# Side-chain changes in a minibinder against a baseplate J/gp47 family protein

Target, a baseplate J/gp47 family protein from Negativicutes (possibly a single domain): MYTINQIHNTILQGVPDDYQKTEGFPTYDITRGVAFGQYQLWKKAFLVEEKQNVDNLEGSELDAWCAQRVGLTRNSAVKAKAVMKIVSGSGRIVAGDLFETVDRIQFESTETKTVSQGDTFNVQAVVAGTSGNVAADTITQIPVTINGIGSVTNPDPAEGGYAEETDDEFRKRYYEKLQIPATCGNKYHYIAWAKAVDGVGNARVFPCWNGRNTVKVVIIGNDNKPASDSLVKAVQDYIDPGKRGYGEGQAPVGAVCTVKAADTVSVSVSVSVSVSVSVSSSEDLETIKENVTSAIDAYISSQAFAAVDSATDYISYARIGAAIIGTTGVLDYADLQVNGGTSNIVIPKESVAVLGGVTYAD

Starting binder, 82 residues: SERDEKIARLMELLQELKEAIENLTPDLEEKWTELQDEFTKIFAEVIFPEGDEEAAAEFAKIVRDLSNEVLDAAVKAYDANN

Predicted starting complex, target first:
Amino acid sequence: MYTINQIHNTILQGVPDDYQKTEGFPTYDITRGVAFGQYQLWKKAFLVEEKQNVDNLEGSELDAWCAQRVGLTRNSAVKAKAVMKIVSGSGRIVAGDLFETVDRIQFESTETKTVSQGDTFNVQAVVAGTSGNVAADTITQIPVTINGIGSVTNPDPAEGGYAEETDDEFRKRYYEKLQIPATCGNKYHYIAWAKAVDGVGNARVFPCWNGRNTVKVVIIGNDNKPASDSLVKAVQDYIDPGKRGYGEGQAPVGAVCTVKAADTVSVSVSVSVSVSVSVSSSEDLETIKENVTSAIDAYISSQAFAAVDSATDYISYARIGAAIIGTTGVLDYADLQVNGGTSNIVIPKESVAVLGGVTYAD
Amino acid sequence: SERDEKIARLMELLQELKEAIENLTPDLEEKWTELQDEFTKIFAEVIFPEGDEEAAAEFAKIVRDLSNEVLDAAVKAYDANN
């Protein structure tokens, strides 16, 4: 909410400096009277806006508000994808044929084709979200018999499942859309276009990276990790299909856009952890270690594309220590090493840190 | 004087703008636009009585932009009640 002085100064900026607009002249007094009136208007609108604060909206109410005010739609959950392989048998796969894990996470064929031993076909998770990101060699069940097909597997993990955009993420995109600065030019538009694709968490833009009329867009998923190949393709197709620069996507004619996943910097941690005297079993100790690993991972993930402008991205040695000591059950720690040392890890602008593992010295 | 009459009209328009926000009717944006157009015209005439059209136009734009920030806040509040 603006003060009277801020409003008055804004109005006076509209009067050229060669006019007598200082205190004691009619222009100053008249604009001051109007500024007071406009301040009363602003106070009235602020009290009404406070009652209808978008920060307090959730779920469908937030959806309706964003759609109505700025035409913004919540990003949907994304289905994981996998490549299946016929281990034994031959037959016909029909789009919609089901395959599942022993835990009943279901996948459906996206193809109709005749297959034999060794052939592959594409599937997607029936349920969108991260639950479909299952390990290699786990999609092995055929819940409804497919004539001629004996056994199947997925040689590689299923990937590209992303959660639905949270209320907090969606609200953040709403505010970002409202705050498009006139002086940012096209760079902001590339970030907004990338973040409008389901599953994208954040993006960085590098204009003129390969000469005039080129733009590189580096993306991470909404899990704060490097984007899957399918997410990169979705963003590429949305912004500049085929990297042709023909204006067939969101980018203007003549702008050639290259979308890529962030590169990784692996962060490996070794540490000796002292636990409180109330920890009495090996199972409790393993739980504490799991919680320490999770706290370190959460810190590292939170740093993905966190630095603004020209500031340096880094993983702090001290903050990893803070994550360890802040975990319930941890009394103290010793011999903390991050990538074999005690220095901060500088992260290149096109990269994100990923936890490579935690080694506990018993 | 003519200037005093214009200043009095500005104060009336500020009061009418305030009443428009207080009532939050479905026609708020239309009502605001009508009142704000008259307000900015008269305000520029008071500040630039000798008819400096370029300066008056730039002044009117600044005043209009400032007033429209108030409308945006009020419209957000109205739509949230629907």

The site is largely helical and lies near the target's N-terminus. Binder helix 1 runs along target Ile30 to Lys44, where binder Glu22 forms a salt bridge. Helix 2 meets target Ile11 and Thr27 to Val34, and the following loop covers target Val15, Pro16 and Tyr19. Helix 3 extends from target Pro16 past Ile11 and Trp42 to Gln52.

All structures and binding outcomes here are computed, not measured. Each candidate alters the template, meaning the best binder so far, and is compared with it.

Candidate 1. After Leu17Val, Phe48Val, Ala55Lys and Val75Leu, predicted binding deteriorates sharply. The candidate cannot be placed reliably on the target, so only the old contacts offer clues. Binder Leu17 touches target Leu41, Phe48 covers target Val15, Pro16 and Tyr19, and Ala55 sits against target Pro16, while Val75 has no consistent partner. Shrinking the aromatic residue and adding a long, charged one nearby may disrupt packing on the target loop, although no change is tested alone. The template stands.

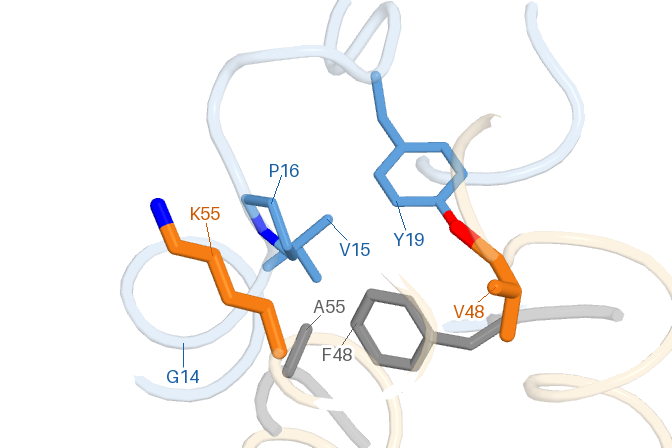
Phe48Val and Ala55Lys beside target Val15, Pro16 and Tyr19, with old side chains gray, new ones orange and target residues blue. The close-ups each come from a single predicted structure, whose polar contacts are dashed; the description keeps to bonds found in a majority of the models.

Candidate 2. Following Lys18Met and Ala77Thr, the complex is predicted to be more stable. In helix 1, binder Lys18 touches only target Leu41, whereas methionine also reaches target Gln40 and Lys44. An uncharged chain plausibly suits this spot beside a leucine and a lysine. In helix 3, Thr77 keeps the contacts with target Val48 and Gln52 and adds a hydrogen bond to the backbone of target Glu49, though binder Ala80 loses target Gln52. Either change could account for the gain, and both enter the template.

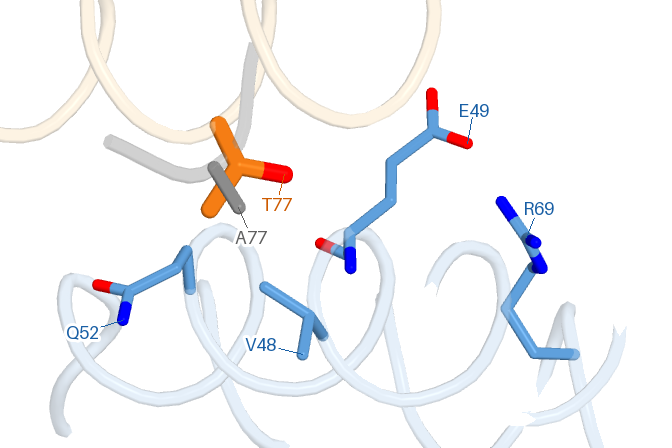
Ala77Thr with target Val48, Glu49, Gln52 and Arg69.

Candidate 3. With Leu14Lys, Glu22Arg, Phe43Asn and Ile62Leu, the binder is expected to grip the target far worse. No dependable bound arrangement emerges. In the template, binder Leu14 lies on target Gly37, Glu22 pairs with target Lys44, Phe43 rests on target Ile11, Thr31 and Val34, and Ile62 touches target Thr10. The candidate puts polar groups at two nonpolar positions and replaces a salt bridge with like charges, any of which could be costly. None of the changes is kept.

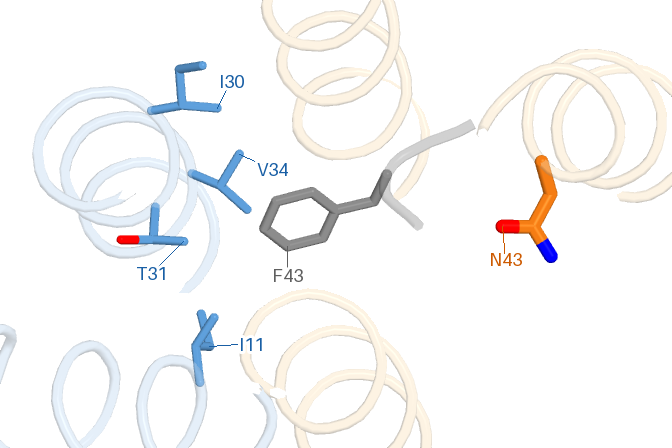
Phe43Asn near target Ile11, Ile30, Thr31 and Val34, with the candidate laid onto the template's pose.

Candidate 4. Modelled binding by the Ala73Met variant surpasses that of the template. Binder Ala73, in helix 3, only grazes target Ala45 and Glu49. Methionine extends onto target Trp42, Ala45 and Phe46, and its flexible, sulfur-containing chain probably fills space beside the aromatic rings. Binder Ile21 also gains target Leu41 and Ala45. The gain comes despite the loss of the Thr77 hydrogen bond and of the contact between binder Glu69 and target Trp42. Met73 is carried forward.

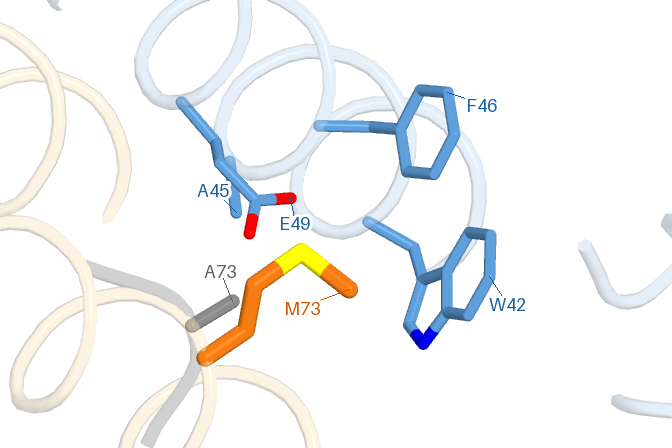
Ala73Met with target Trp42, Ala45, Phe46 and Glu49.

Candidate 5. The predicted grip of the Phe43Ile, Leu66Met variant loosens. In helix 2, isoleucine at position 43 retains target Val34 but gives up Ile11 and Thr31. In helix 3, Met66 keeps leucine's contacts with target Thr10 and Ile11 and adds target Ile7. Elsewhere, some contacts form, while binder Ile7 loses target Ile30 and binder Glu69 stops packing against target Tyr2. Loss of the broad phenyl ring is a plausible cause, but the two changes are not separated. The template is retained.

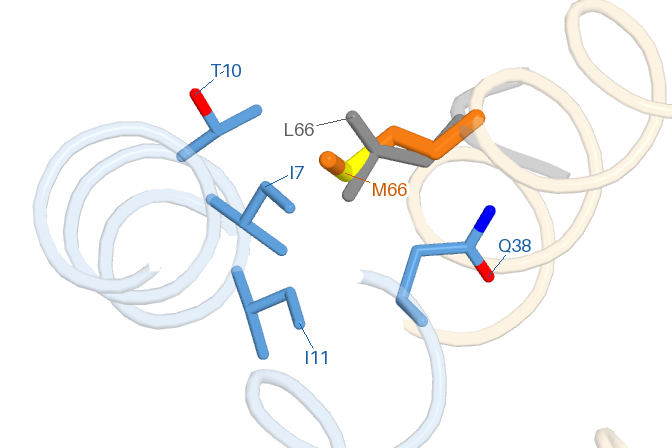
Leu66Met with target Ile7, Thr10, Ile11 and Gln38.

Candidate 6. After Phe59Ala and Val70Ala, computed binding deteriorates greatly. Both positions are in helix 3. Binder Phe59 spans target Ile11, Gly14 and Val15, whereas alanine scarcely reaches Gly14. Ala70 still touches target Leu41 and Trp42, as valine does. Despite new contacts elsewhere, binder Phe43 loses target Ile11 and Ile47 loses target Thr27. The contacts point more toward a gap at position 59, without clearing position 70. Both changes are discarded.

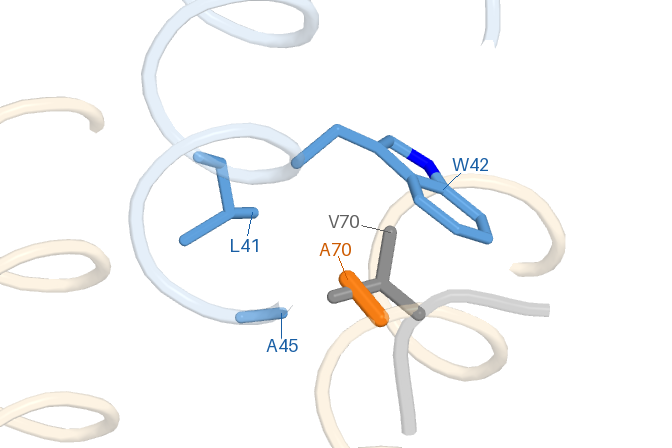
Val70Ala with target Leu41, Trp42 and Ala45.

Candidate 7. Following Val63Gln, the modelled complex is about equally stable. Binder Val63, in helix 3, has no persistent target contact, and the longer glutamine forms a hydrogen bond with target Gln38. Binder Ile47 gains target Thr31, while Leu66 loses target Ile11. The new bond may do little more than repay the cost of taking two amides away from water. The template keeps valine.

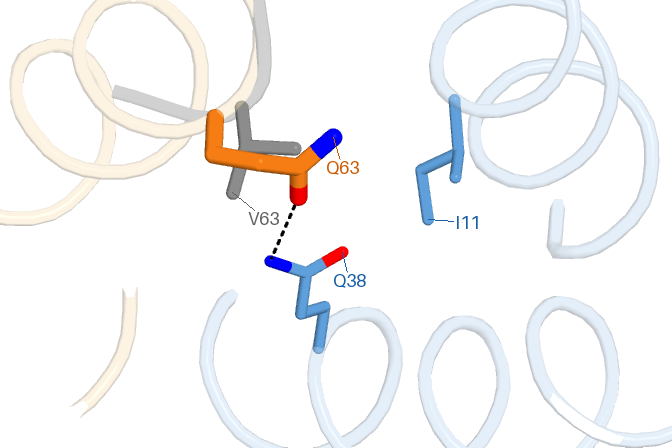
Val63Gln with target Ile11 and Gln38.

Candidate 8. With Leu14Phe, the binder is predicted to grip the target better. In the template, this helix 1 leucine touches only target Gly37, while phenylalanine covers target Val34, Gly37 and Leu41. Glycine has no side chain, so it likely leaves a shallow hollow in the target helix where a flat ring can lie between nonpolar neighbors. Phe14 joins the template.

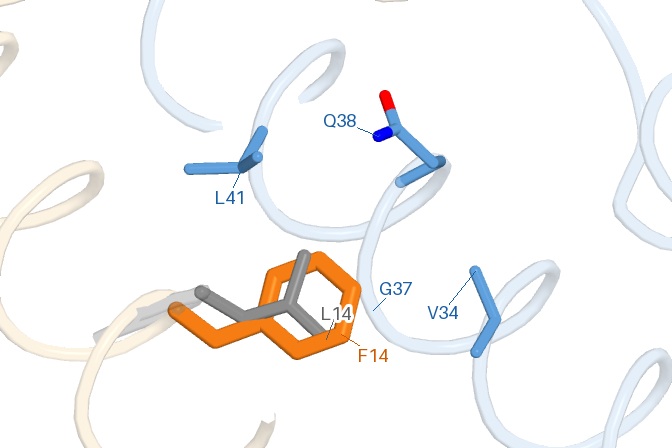
Leu14Phe with target Val34, Gly37, Gln38 and Leu41.

Candidate 9. Predicted binding by the Ile21Val, Ile62Ala variant trails far behind that of the template. In helix 1, Val21 preserves isoleucine's contacts with target Lys44 and Ala45. In helix 3, Ile62 touches target Thr10, but alanine makes no lasting contact. This makes position 62 the likelier source of the decline, although one lost contact hardly explains its size. Neither change is adopted.

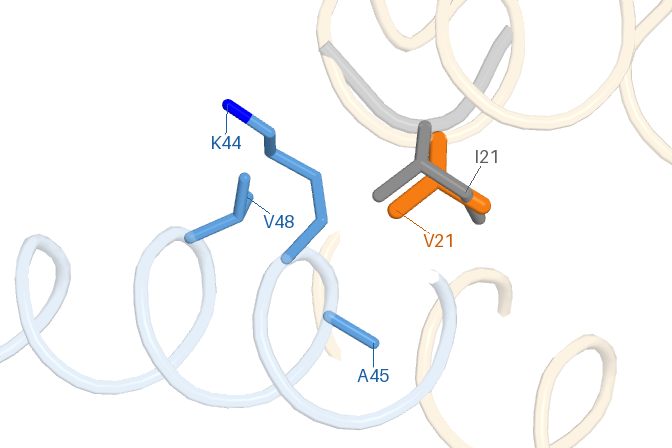
Ile21Val with target Lys44, Ala45 and Val48.

Candidate 10. The computed grip of the Phe39Tyr variant loosens considerably. Binder Phe39, in helix 2, lies against target Val34, whereas tyrosine leaves it and only brushes target Gly37 and Gln38. Other contacts rearrange: binder Phe43, for example, trades target Ile11 for Ile30, and Met18 loses target Gln40. The added hydroxyl probably lacks room or a polar partner in this nonpolar spot. Phe39 stays.

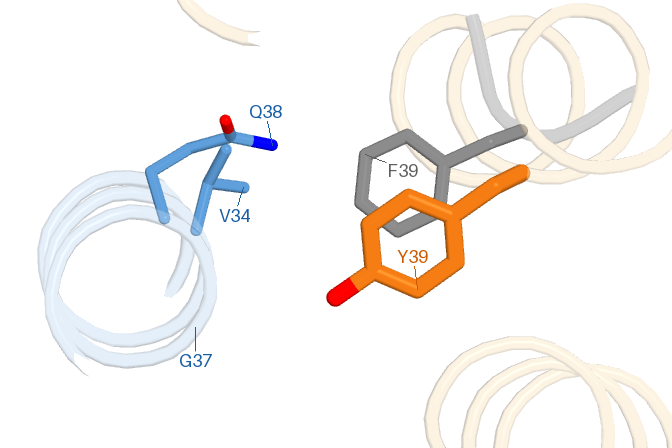
Phe39Tyr with target Val34, Gly37 and Gln38.

Candidate 11. After Glu16Leu, Leu17Gln, Ile21Val and Phe59Leu, predicted binding improves. Binder position 16 has no regular target contact in either form. Gln17 still touches target Leu41, and Val21 still meets target Lys44 and Ala45. Leu59 keeps target Gly14 but loses Ile11 and Val15. Elsewhere, binder Trp32 gains target Leu41 as Phe14 loses it, Ile62 gains target Gln13, and Leu66 gains target Gln38. The interface may settle differently, but the contacts do not single out a cause. Valine is evidently tolerated at position 21 here, which adds to the suspicion of Ile62Ala in candidate 9. All four changes pass into the template.

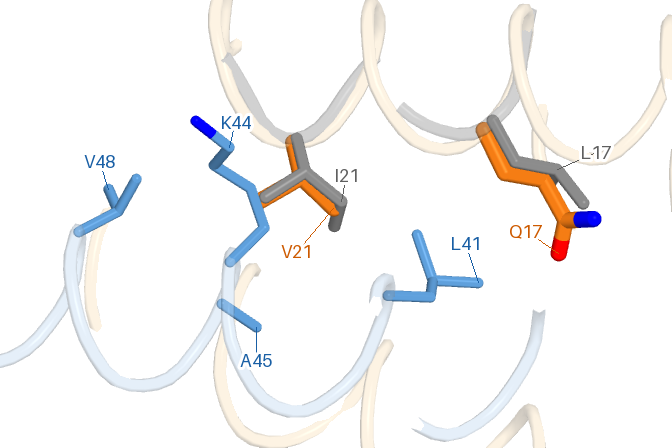
Ile21Val and Leu17Gln near target Leu41, Lys44, Ala45 and Val48, with the old binder laid onto the new pose.

Candidate 12. Following Asp27Thr and Glu58Gln, the complex is expected to be less stable. Binder position 27, in a loop, stays clear of the target, and helix 3 position 58 loses a marginal contact with target Gly14. Binder Phe14 replaces Trp32 on target Leu41, and Glu69 regains target Trp42. These shifts do not explain the decline, and the removal of two negative charges may act indirectly. The template is unchanged.

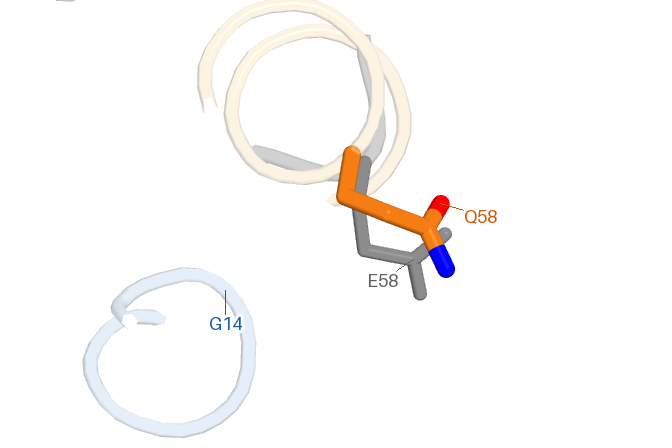
Glu58Gln with target Gly14.

Candidate 13. With Leu59Ala, the binder's predicted grip is far worse. Binder Leu59 rests on target Gly14, while the alanine variant has no reliable position on the target. This isolated change agrees with candidate 6: phenylalanine and leucine both work in the models, but a methyl group appears too small to fill the space beside the glycine. Leucine is retained.

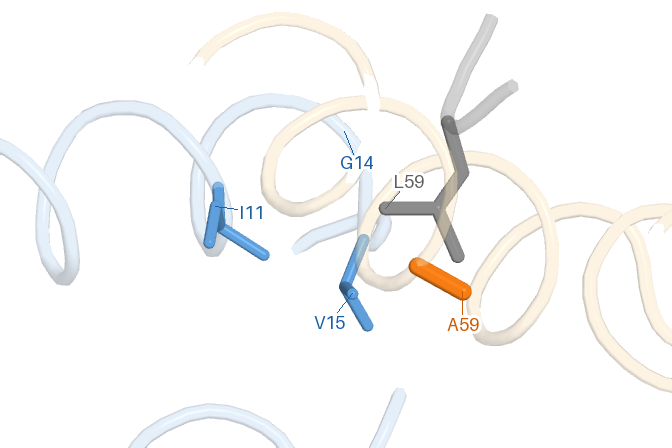
Leu59Ala near target Ile11, Gly14 and Val15, with the candidate laid onto the template's pose.

Candidate 11 is the best design overall, with a confidently modelled interface and far better predicted binding than the starting binder. It carries Leu14Phe, Glu16Leu, Leu17Gln, Lys18Met, Ile21Val, Phe59Leu, Ala73Met and Ala77Thr.

Final sequence: SERDEKIARLMELFQLQMEAVENLTPDLEEKWTELQDEFTKIFAEVIFPEGDEEAAAELAKIVRDLSNEVLDMAVKTYDANN

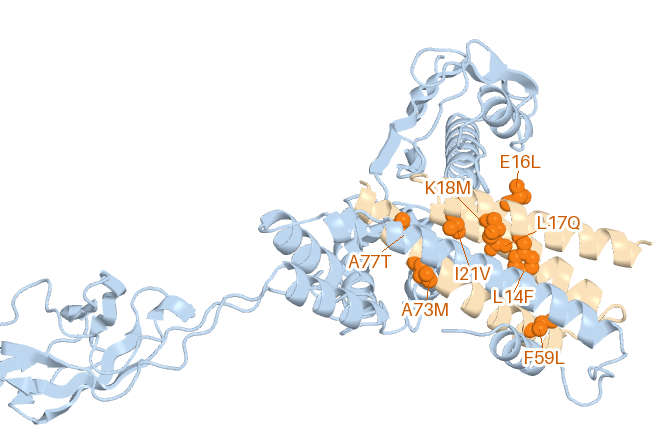
The final complex, with the target pale blue, the binder pale orange and the side chains that differ from the start as orange spheres.

For this target, the predictions favor broad nonpolar coverage of its helices. Single changes give the clearest guidance: binder position 14 favors phenylalanine over target Gly37, position 73 methionine against target Trp42 and Phe46, position 39 phenylalanine on target Val34, and position 59 a bulky hydrophobic residue at target Gly14.

Grouped changes give weaker support for binder Phe43, Phe48, Ile62, Met18 and Thr77, and for keeping Glu22 opposite target Lys44. An extra hydrogen bond from position 63 brings no clear predicted benefit. The models argue against tyrosine at 39 and alanine at 59 and, less certainly, against smaller or polar residues at 43, a small residue at 48, alanine at 62, and removal of the acidic pair at 27 and 58.